Biochemist: The target is an archaeal nucleoside triphosphate pyrophosphatase.

Target sequence: MAKIVRLASSSSRRRQLLLERYTGITLDFGGLVGDELPPPNRCSVHDQVDFILNQKIERARLEHHLISSKEEATESLASANLWIVADTLVEDPHDSFLSLGQPSDTIAALHMLTNLSGRRHLVWSGTAVLDFSAADIVVHRSIESATVEFNQLSEDEIAELIESNSWKGKAGAYDLAGPAGAHAHLISGHEVTVLGFSHESTKFLDVILSDDSTSS

Starting minibinder: MLSEEEKELEELLRKYPNDPKLSMILKIFRRLISKKSPGEQKEFFRRFKYYLEEFLKRRKRRRRRKRR

The two are predicted to dock like this:
Amino acid sequence: MAKIVRLASSSSRRRQLLLERYTGITLDFGGLVGDELPPPNRCSVHDQVDFILNQKIERARLEHHLISSKEEATESLASANLWIVADTLVEDPHDSFLSLGQPSDTIAALHMLTNLSGRRHLVWSGTAVLDFSAADIVVHRSIESATVEFNQLSEDEIAELIESNSWKGKAGAYDLAGPAGAHAHLISGHEVTVLGFSHESTKFLDVILSDDSTSS
Amino acid sequence: MLSEEEKELEELLRKYPNDPKLSMILKIFRRLISKKSPGEQKEFFRRFKYYLEEFLKRRKRRRRRKRR
Repeated sequence: MAKIVRLASSSSRRRQLLLERYTGITLDFGGLVGDELPPPNRCSVHDQVDFILNQKIERARLEHHLISSKEEATESLASANLWIVADTLVEDPHDSFLSLGQPSDTIAALHMLTNLSGRRHLVWSGTAVLDFSAADIVVHRSIESATVEFNQLSEDEIAELIESNSWKGKAGAYDLAGPAGAHAHLISGHEVTVLGFSHESTKFLDVILSDDSTSS
Repeated sequence: MLSEEEKELEELLRKYPNDPKLSMILKIFRRLISKKSPGEQKEFFRRFKYYLEEFLKRRKRRRRRKRR
């Protein structure tokens, strides 16, 4: 009785987390179609994540509708009614209105890591679970923060992190579960929040995606 | 590896000797660019200059906001 779940994300870390945590699911993995509008300037990073998450929910509604129309009630697509959208932003340690997104290149990554070095920062993750078979499609939604502290990084340590390519596709240019984990520590909140999902959302998903569920 | 780009980096380091974050950024950049081919170095340096200008601009904005 494999449940089919669509992770509407291009994040390999999020994909890996779901596959490791829910061994009994079939995961359809891929980012949402279309461009994402940036959040307004001068709003908190929480509100930036909130804005992006709401936009992703609406893009998912549209994409699911288009898929269903083209497939003409294909039961396999209807059984993929459970979609997950998520967004993660790193708050600048000196400016709570400035987010550090995914670096566009090596130089952006260098600037982000030097900015985070030797300091504490907030990581904000928003997650929504959509059930397209439900009357109210958004069945779960949560935005949470965690606090991470980087050790004071040497020049060699920053260069090695950059040369490892572990910064690619990662908000704030680091992956706590990768090489940066030797230099950064969770101070408060949950590691899963830093890695890409709100903790409350994983608790919700544990209930609906439990491997121990019986088809009794 | 004494190019015009390298001389410009050295001048930047001399111009900002009391800014440890900028000094670190320039030293790491020098390490990263030395591993690139000559063709890649030109574009990589150009992108670095762009981010350096944005970095310095943001430091001025941050100081103004803190002064209120």

Structural biologist: All structures here are computer models, and the effects on binding are predicted from them rather than measured.

Biochemist: What does Y51L, in the binder's third helix, do?

Structural biologist: It is predicted to weaken binding. The tyrosine lies against the target's I107, A108 and H111, while the leucine variant cannot be placed reliably. Leucine may cover that patch less well than a flat ring.

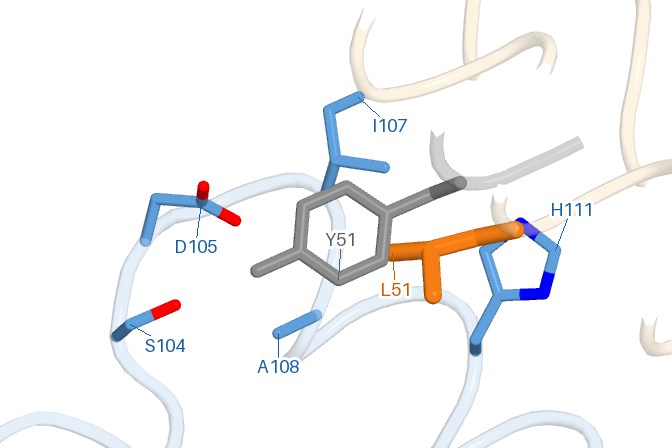
Y51L, with the old side chain in gray, the new one in orange, and target residues including I107, A108 and H111 in blue. Dashes in these pictures mark polar contacts in a single prediction; the text follows the consensus of the predictions, so the two can differ.

Biochemist: And K27Y, in the second helix?

Structural biologist: Predicted affinity is much lower. The lysine forms a salt bridge with the target's E155, which neutral tyrosine cannot do. The variant's placement is uncertain, so the cause could be the added bulk or the lost charge.

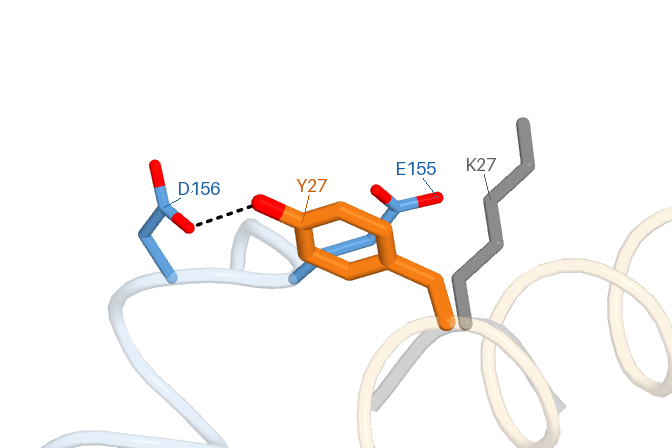
K27Y beside target residues E155 and D156.

Biochemist: What about L32N, further along that helix?

Structural biologist: It is predicted to destabilize the complex greatly. Leucine rests against the target's I162 and E163. No dependable arrangement emerges with asparagine, whose polar amide is probably a poor partner for I162.

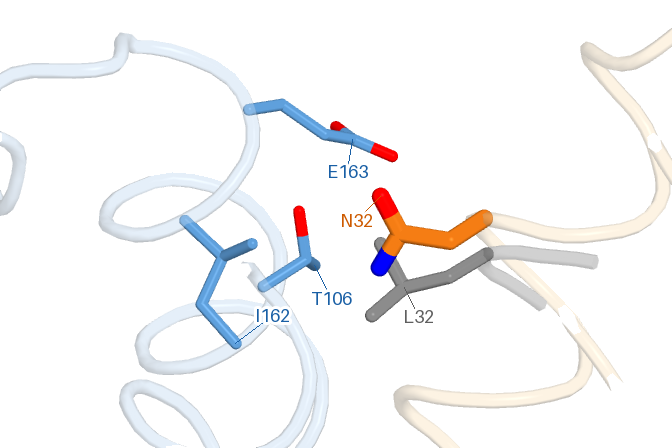
L32N overlaid on the earlier design's pose, with target residues T106, I162 and E163.

Biochemist: How does I28W, one turn back, fare?

Structural biologist: Predicted affinity is far lower. Isoleucine sits among the target's L110, E155, I158 and A159. Tryptophan is plausibly too large for that space, though there is no trustworthy structure to show a clash.

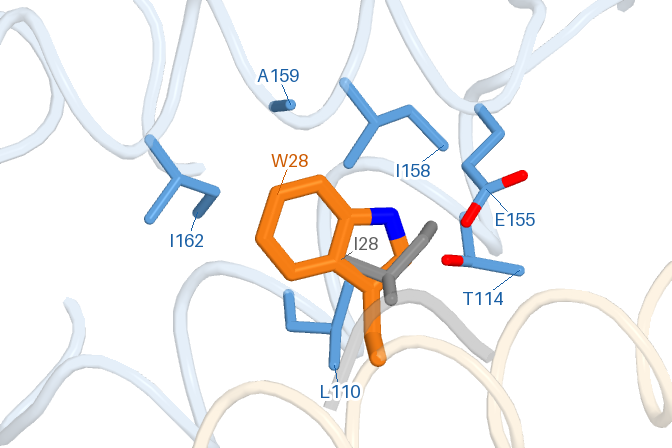
I28W among target residues L110, E155, I158 and A159.

Biochemist: And I28A?

Structural biologist: Predicted affinity is about the same, so the starting design remains our baseline. Alanine touches only E155 of the target, and the binder's K27 loses its salt bridge. Gains elsewhere may compensate: the binder's M24 reaches I158, its R31 pairs with E160, and its K21 hydrogen-bonds to the backbone of S117.

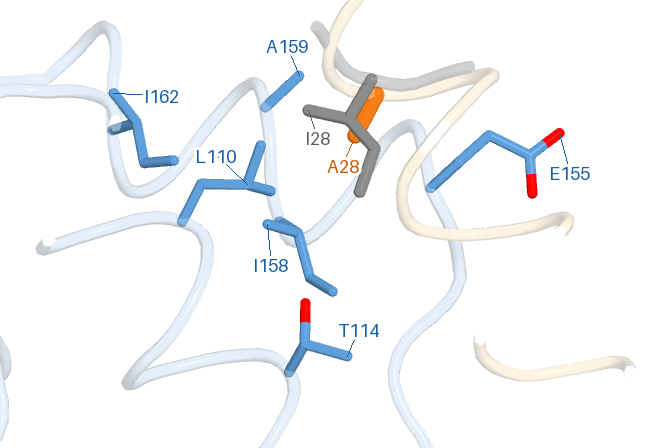
I28A with target residues L110, E155, I158 and A159.

Biochemist: What happens with I28Y?

Structural biologist: It is predicted to weaken binding severely. Isoleucine's fit against the target's L110 and I158 gives way to an unresolved binding mode. As with tryptophan, a large ring may hold the helices apart.

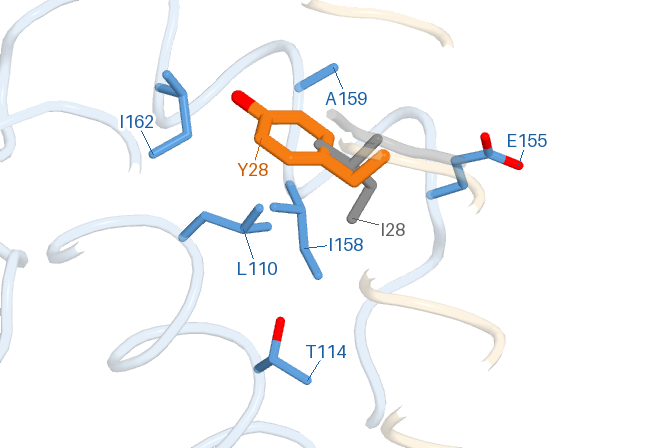
I28Y near target residues L110, I158 and A159.

Biochemist: What about F48Y, in the third helix?

Structural biologist: Predicted affinity is lower. Phenylalanine contacts the target's I107. An added hydroxyl could be costly to bury beside that nonpolar side chain, but the variant's model is too uncertain to tell.

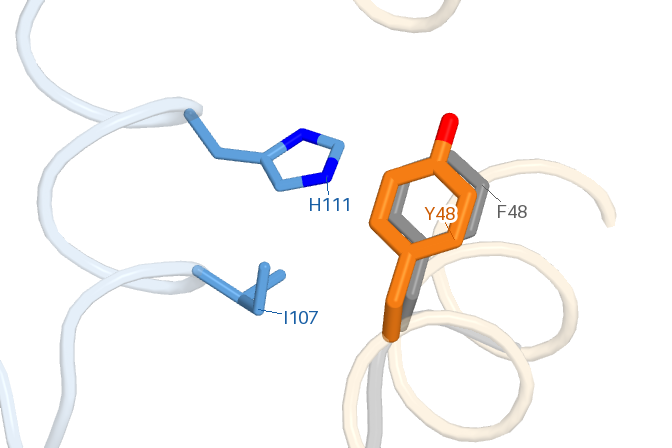
F48Y beside target residues I107 and H111.

Biochemist: How does I28V turn out?

Structural biologist: It is predicted to strengthen binding greatly, and becomes the baseline. Valine is one carbon smaller than isoleucine yet still touches the target's L110, E155, I158 and A159. The binder's M24 gains contact with I158, and its K21 and Y51 gain hydrogen bonds to H94 and D105 respectively, although K27's salt bridge goes. Perhaps valine lets the helix settle while preserving packing that alanine gives up.

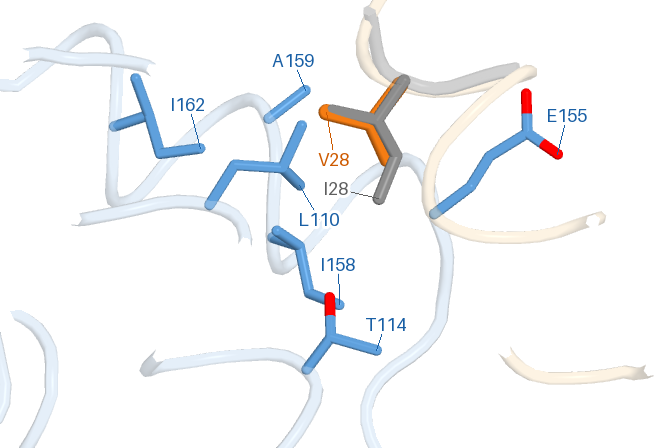
I28V among target residues L110, E155, I158 and A159.

Biochemist: From that baseline, what does M24K in the second helix do?

Structural biologist: This mutation is predicted to destabilize the complex. Methionine lies across the target's T114, S154, E155 and I158. Lysine keeps all but S154 and hydrogen-bonds to the backbone of L153. That bond may not repay the cost of partly burying a charge.

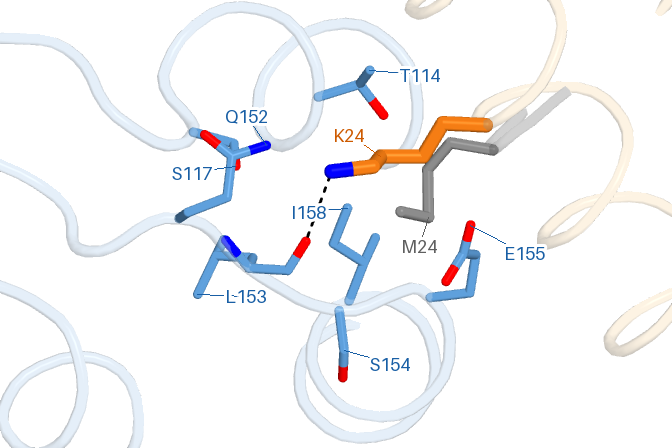
M24K with target residues T114, L153, S154, E155 and I158.

Biochemist: And K27E?

Structural biologist: Predicted affinity is lower. Both side chains touch the target's E155, but glutamate brings a negative charge close to another, so repulsion is a likely cause. The binder's K21 also loses its hydrogen bond to H94.

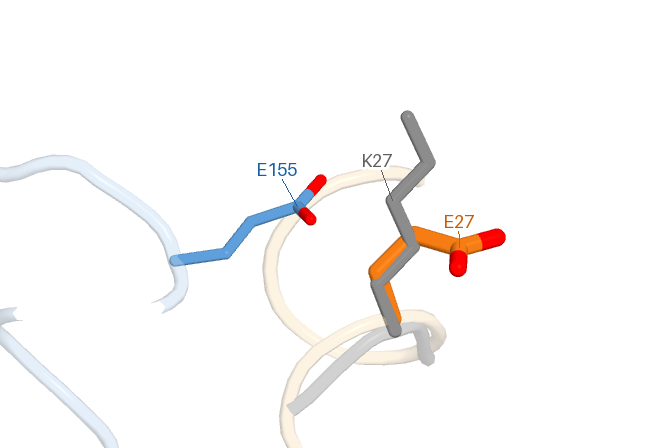
K27E beside target residue E155.

Biochemist: What comes of Y51Q?

Structural biologist: It is predicted to weaken binding. In this baseline, tyrosine hydrogen-bonds to the target's S104 and D105 and leans on D105, I107 and A108. Glutamine loses those bonds and the A108 contact, while the binder's I25 loses touch with T114. Together with the leucine result, this suggests the ring matters.

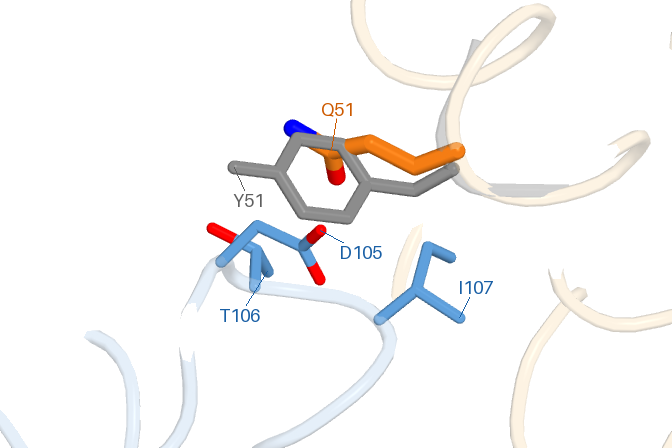
Y51Q, with the old binder overlaid on the new pose, near target residues D105, T106 and I107.

Biochemist: The next step is R47K, also in the third helix. What changes?

Structural biologist: Predicted affinity is essentially unchanged, and arginine stays. Its salt bridge to the target's D105 is exchanged for lysine's contact with I107, and the binder's K21 gains a hydrogen bond to N115. Either the bridge contributes little or these gains offset its loss.

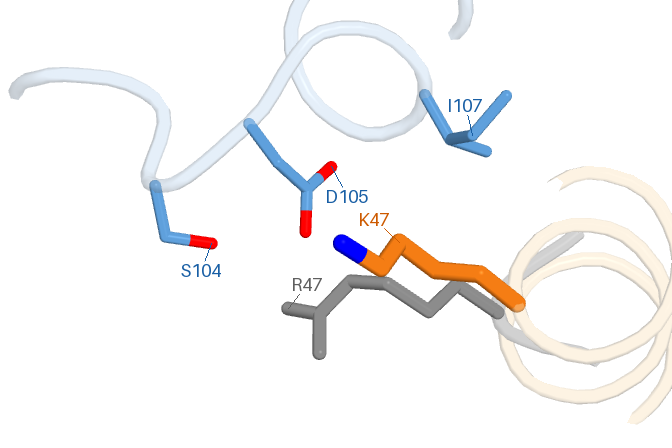
R47K with target residues S104, D105 and I107.

Biochemist: And Y51F?

Structural biologist: Predicted affinity is higher, so it joins I28V in the baseline. Without the hydroxyl, the hydrogen bonds to the target's S104 and D105 disappear, and the ring rests on I107 and H111. Elsewhere, the binder's F29 loses contact with I107, and its K21 switches hydrogen-bond partners from H94 to N115, escaping the like charge of R119. Ring packing seems to count for more than the hydroxyl, though reduced repulsion may help too.

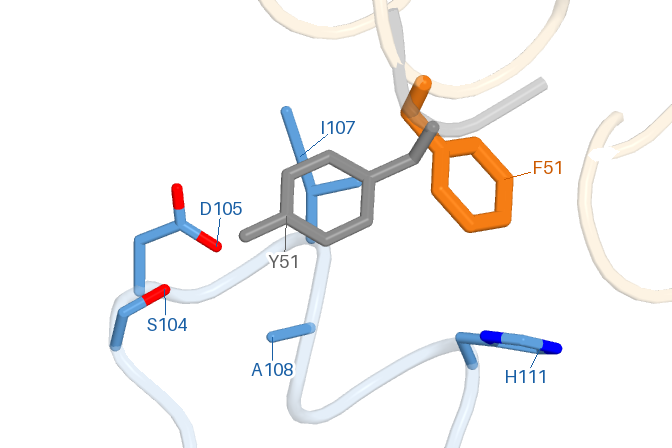
Y51F near target residues S104, D105, I107 and H111.

Biochemist: What does F44K do, earlier in that helix?

Structural biologist: It is predicted to destabilize the complex substantially. Phenylalanine covers the target's T106 and I107, whereas lysine finds no consistent partner. The binder's K35 also loses its salt bridge to E163. Its F29 regains I107, apparently without making up for the missing ring.

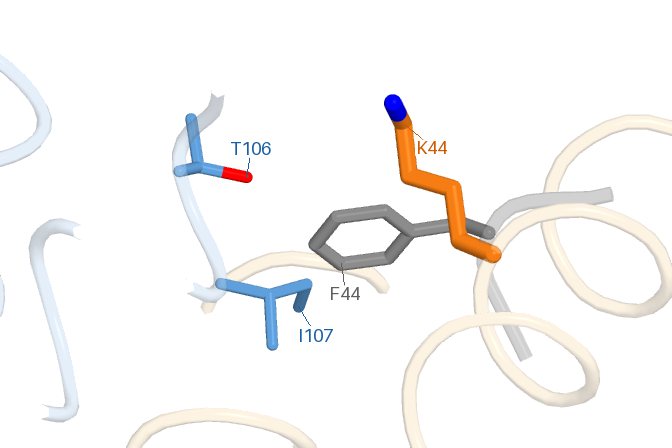
F44K beside target residues T106 and I107.

Biochemist: And F44H?

Structural biologist: Predicted affinity is again far lower. Histidine keeps the contact with the target's I107 and hydrogen-bonds to T106, but the binder's K21, M24 and K35 each lose an interaction. This site appears to favor a nonpolar ring over a smaller, polar one.

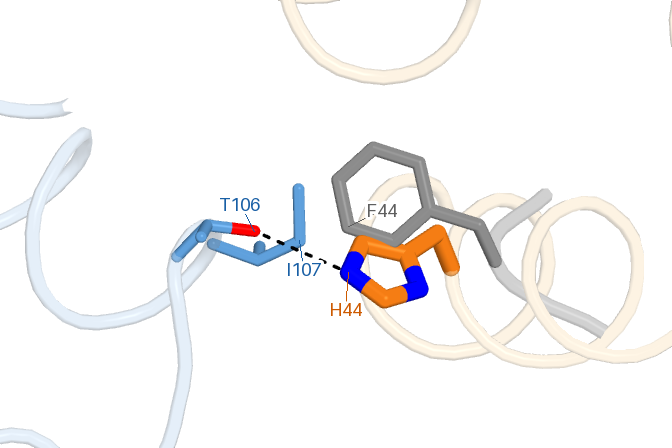
F44H with target residues T106 and I107.

Biochemist: Back in the second helix, how does V28K fare?

Structural biologist: It is predicted to weaken binding sharply. Valine nestles against the target's L110, I158 and A159, and the lysine variant has no convincing placement. A long, charged chain probably suits this tight spot poorly, even with E155 nearby.

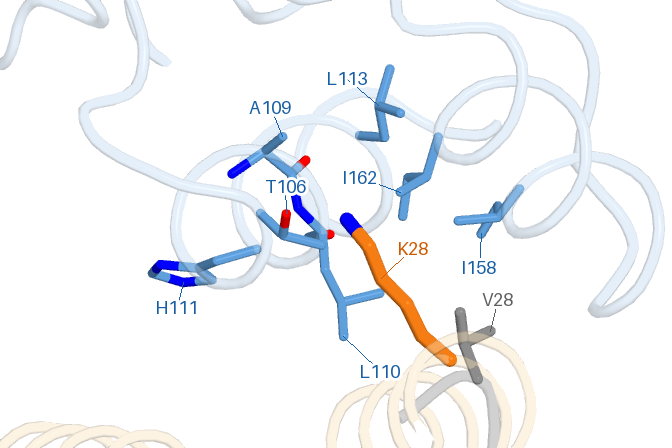
V28K overlaid on the earlier design's pose, with target residues including L110, L113, I158 and I162.

Biochemist: What about L32K?

Structural biologist: Predicted affinity is much lower. Leucine still meets the target's I162 and E163 in the baseline. Lysine could in principle pair with E163, but no reliable structure supports that. As with asparagine, losing hydrophobic packing is a plausible explanation.

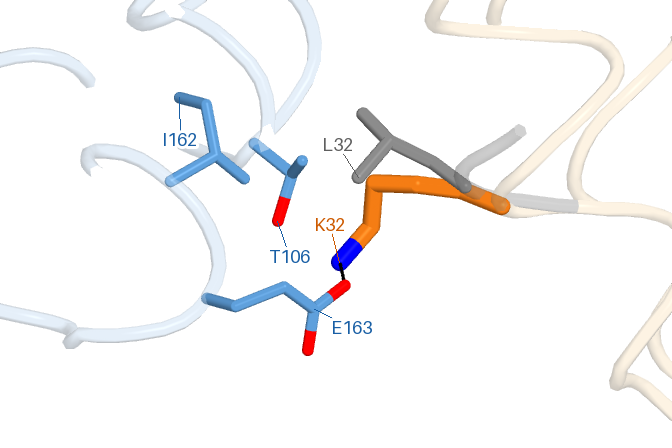
L32K near target residues T106, I162 and E163.

Biochemist: Which design comes out best overall?

Structural biologist: The one carrying I28V and Y51F. Its predicted affinity is far higher than the starting design's, and its interface is modelled with confidence.

Final sequence: MLSEEEKELEELLRKYPNDPKLSMILKVFRRLISKKSPGEQKEFFRRFKYFLEEFLKRRKRRRRRKRR

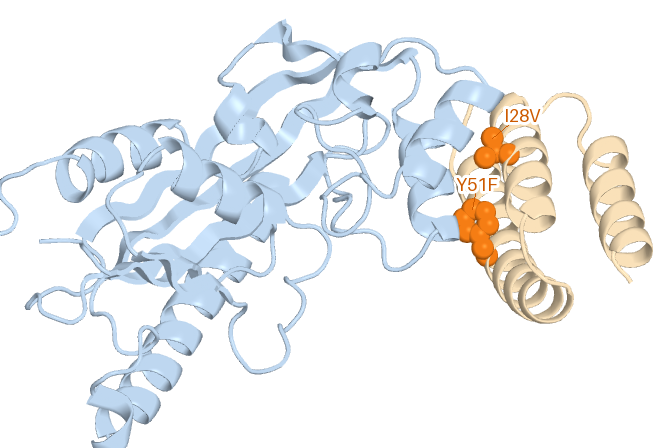
The final complex, with the target in pale blue, the binder in pale orange, and the side chains changed by I28V and Y51F as orange spheres.

Biochemist: So what does this target want from a binder?

Structural biologist: The predictions favor a closely fitted hydrophobic face across two helices. In the binder's second helix, that means a compact valine at 28 against the target's L110, I158 and A159, leucine at 32 against I162, and methionine at 24 across T114 and I158. In the third, they favor phenylalanines at 44, 48 and 51 around the target's I107.

The binder's K27, R31 and K35 complement the target's acidic E155, D156 and E163, although 31 and 35 are never varied here. Position 47 accepts arginine or lysine.

The predictions argue against large rings at 28, tyrosine or glutamate at 27, lysine at 24, 28, 32 or 44, and more polar replacements for L32 or those phenylalanines. A new hydrogen bond at 24 or 44 is not enough to preserve predicted affinity when it replaces a nonpolar side chain.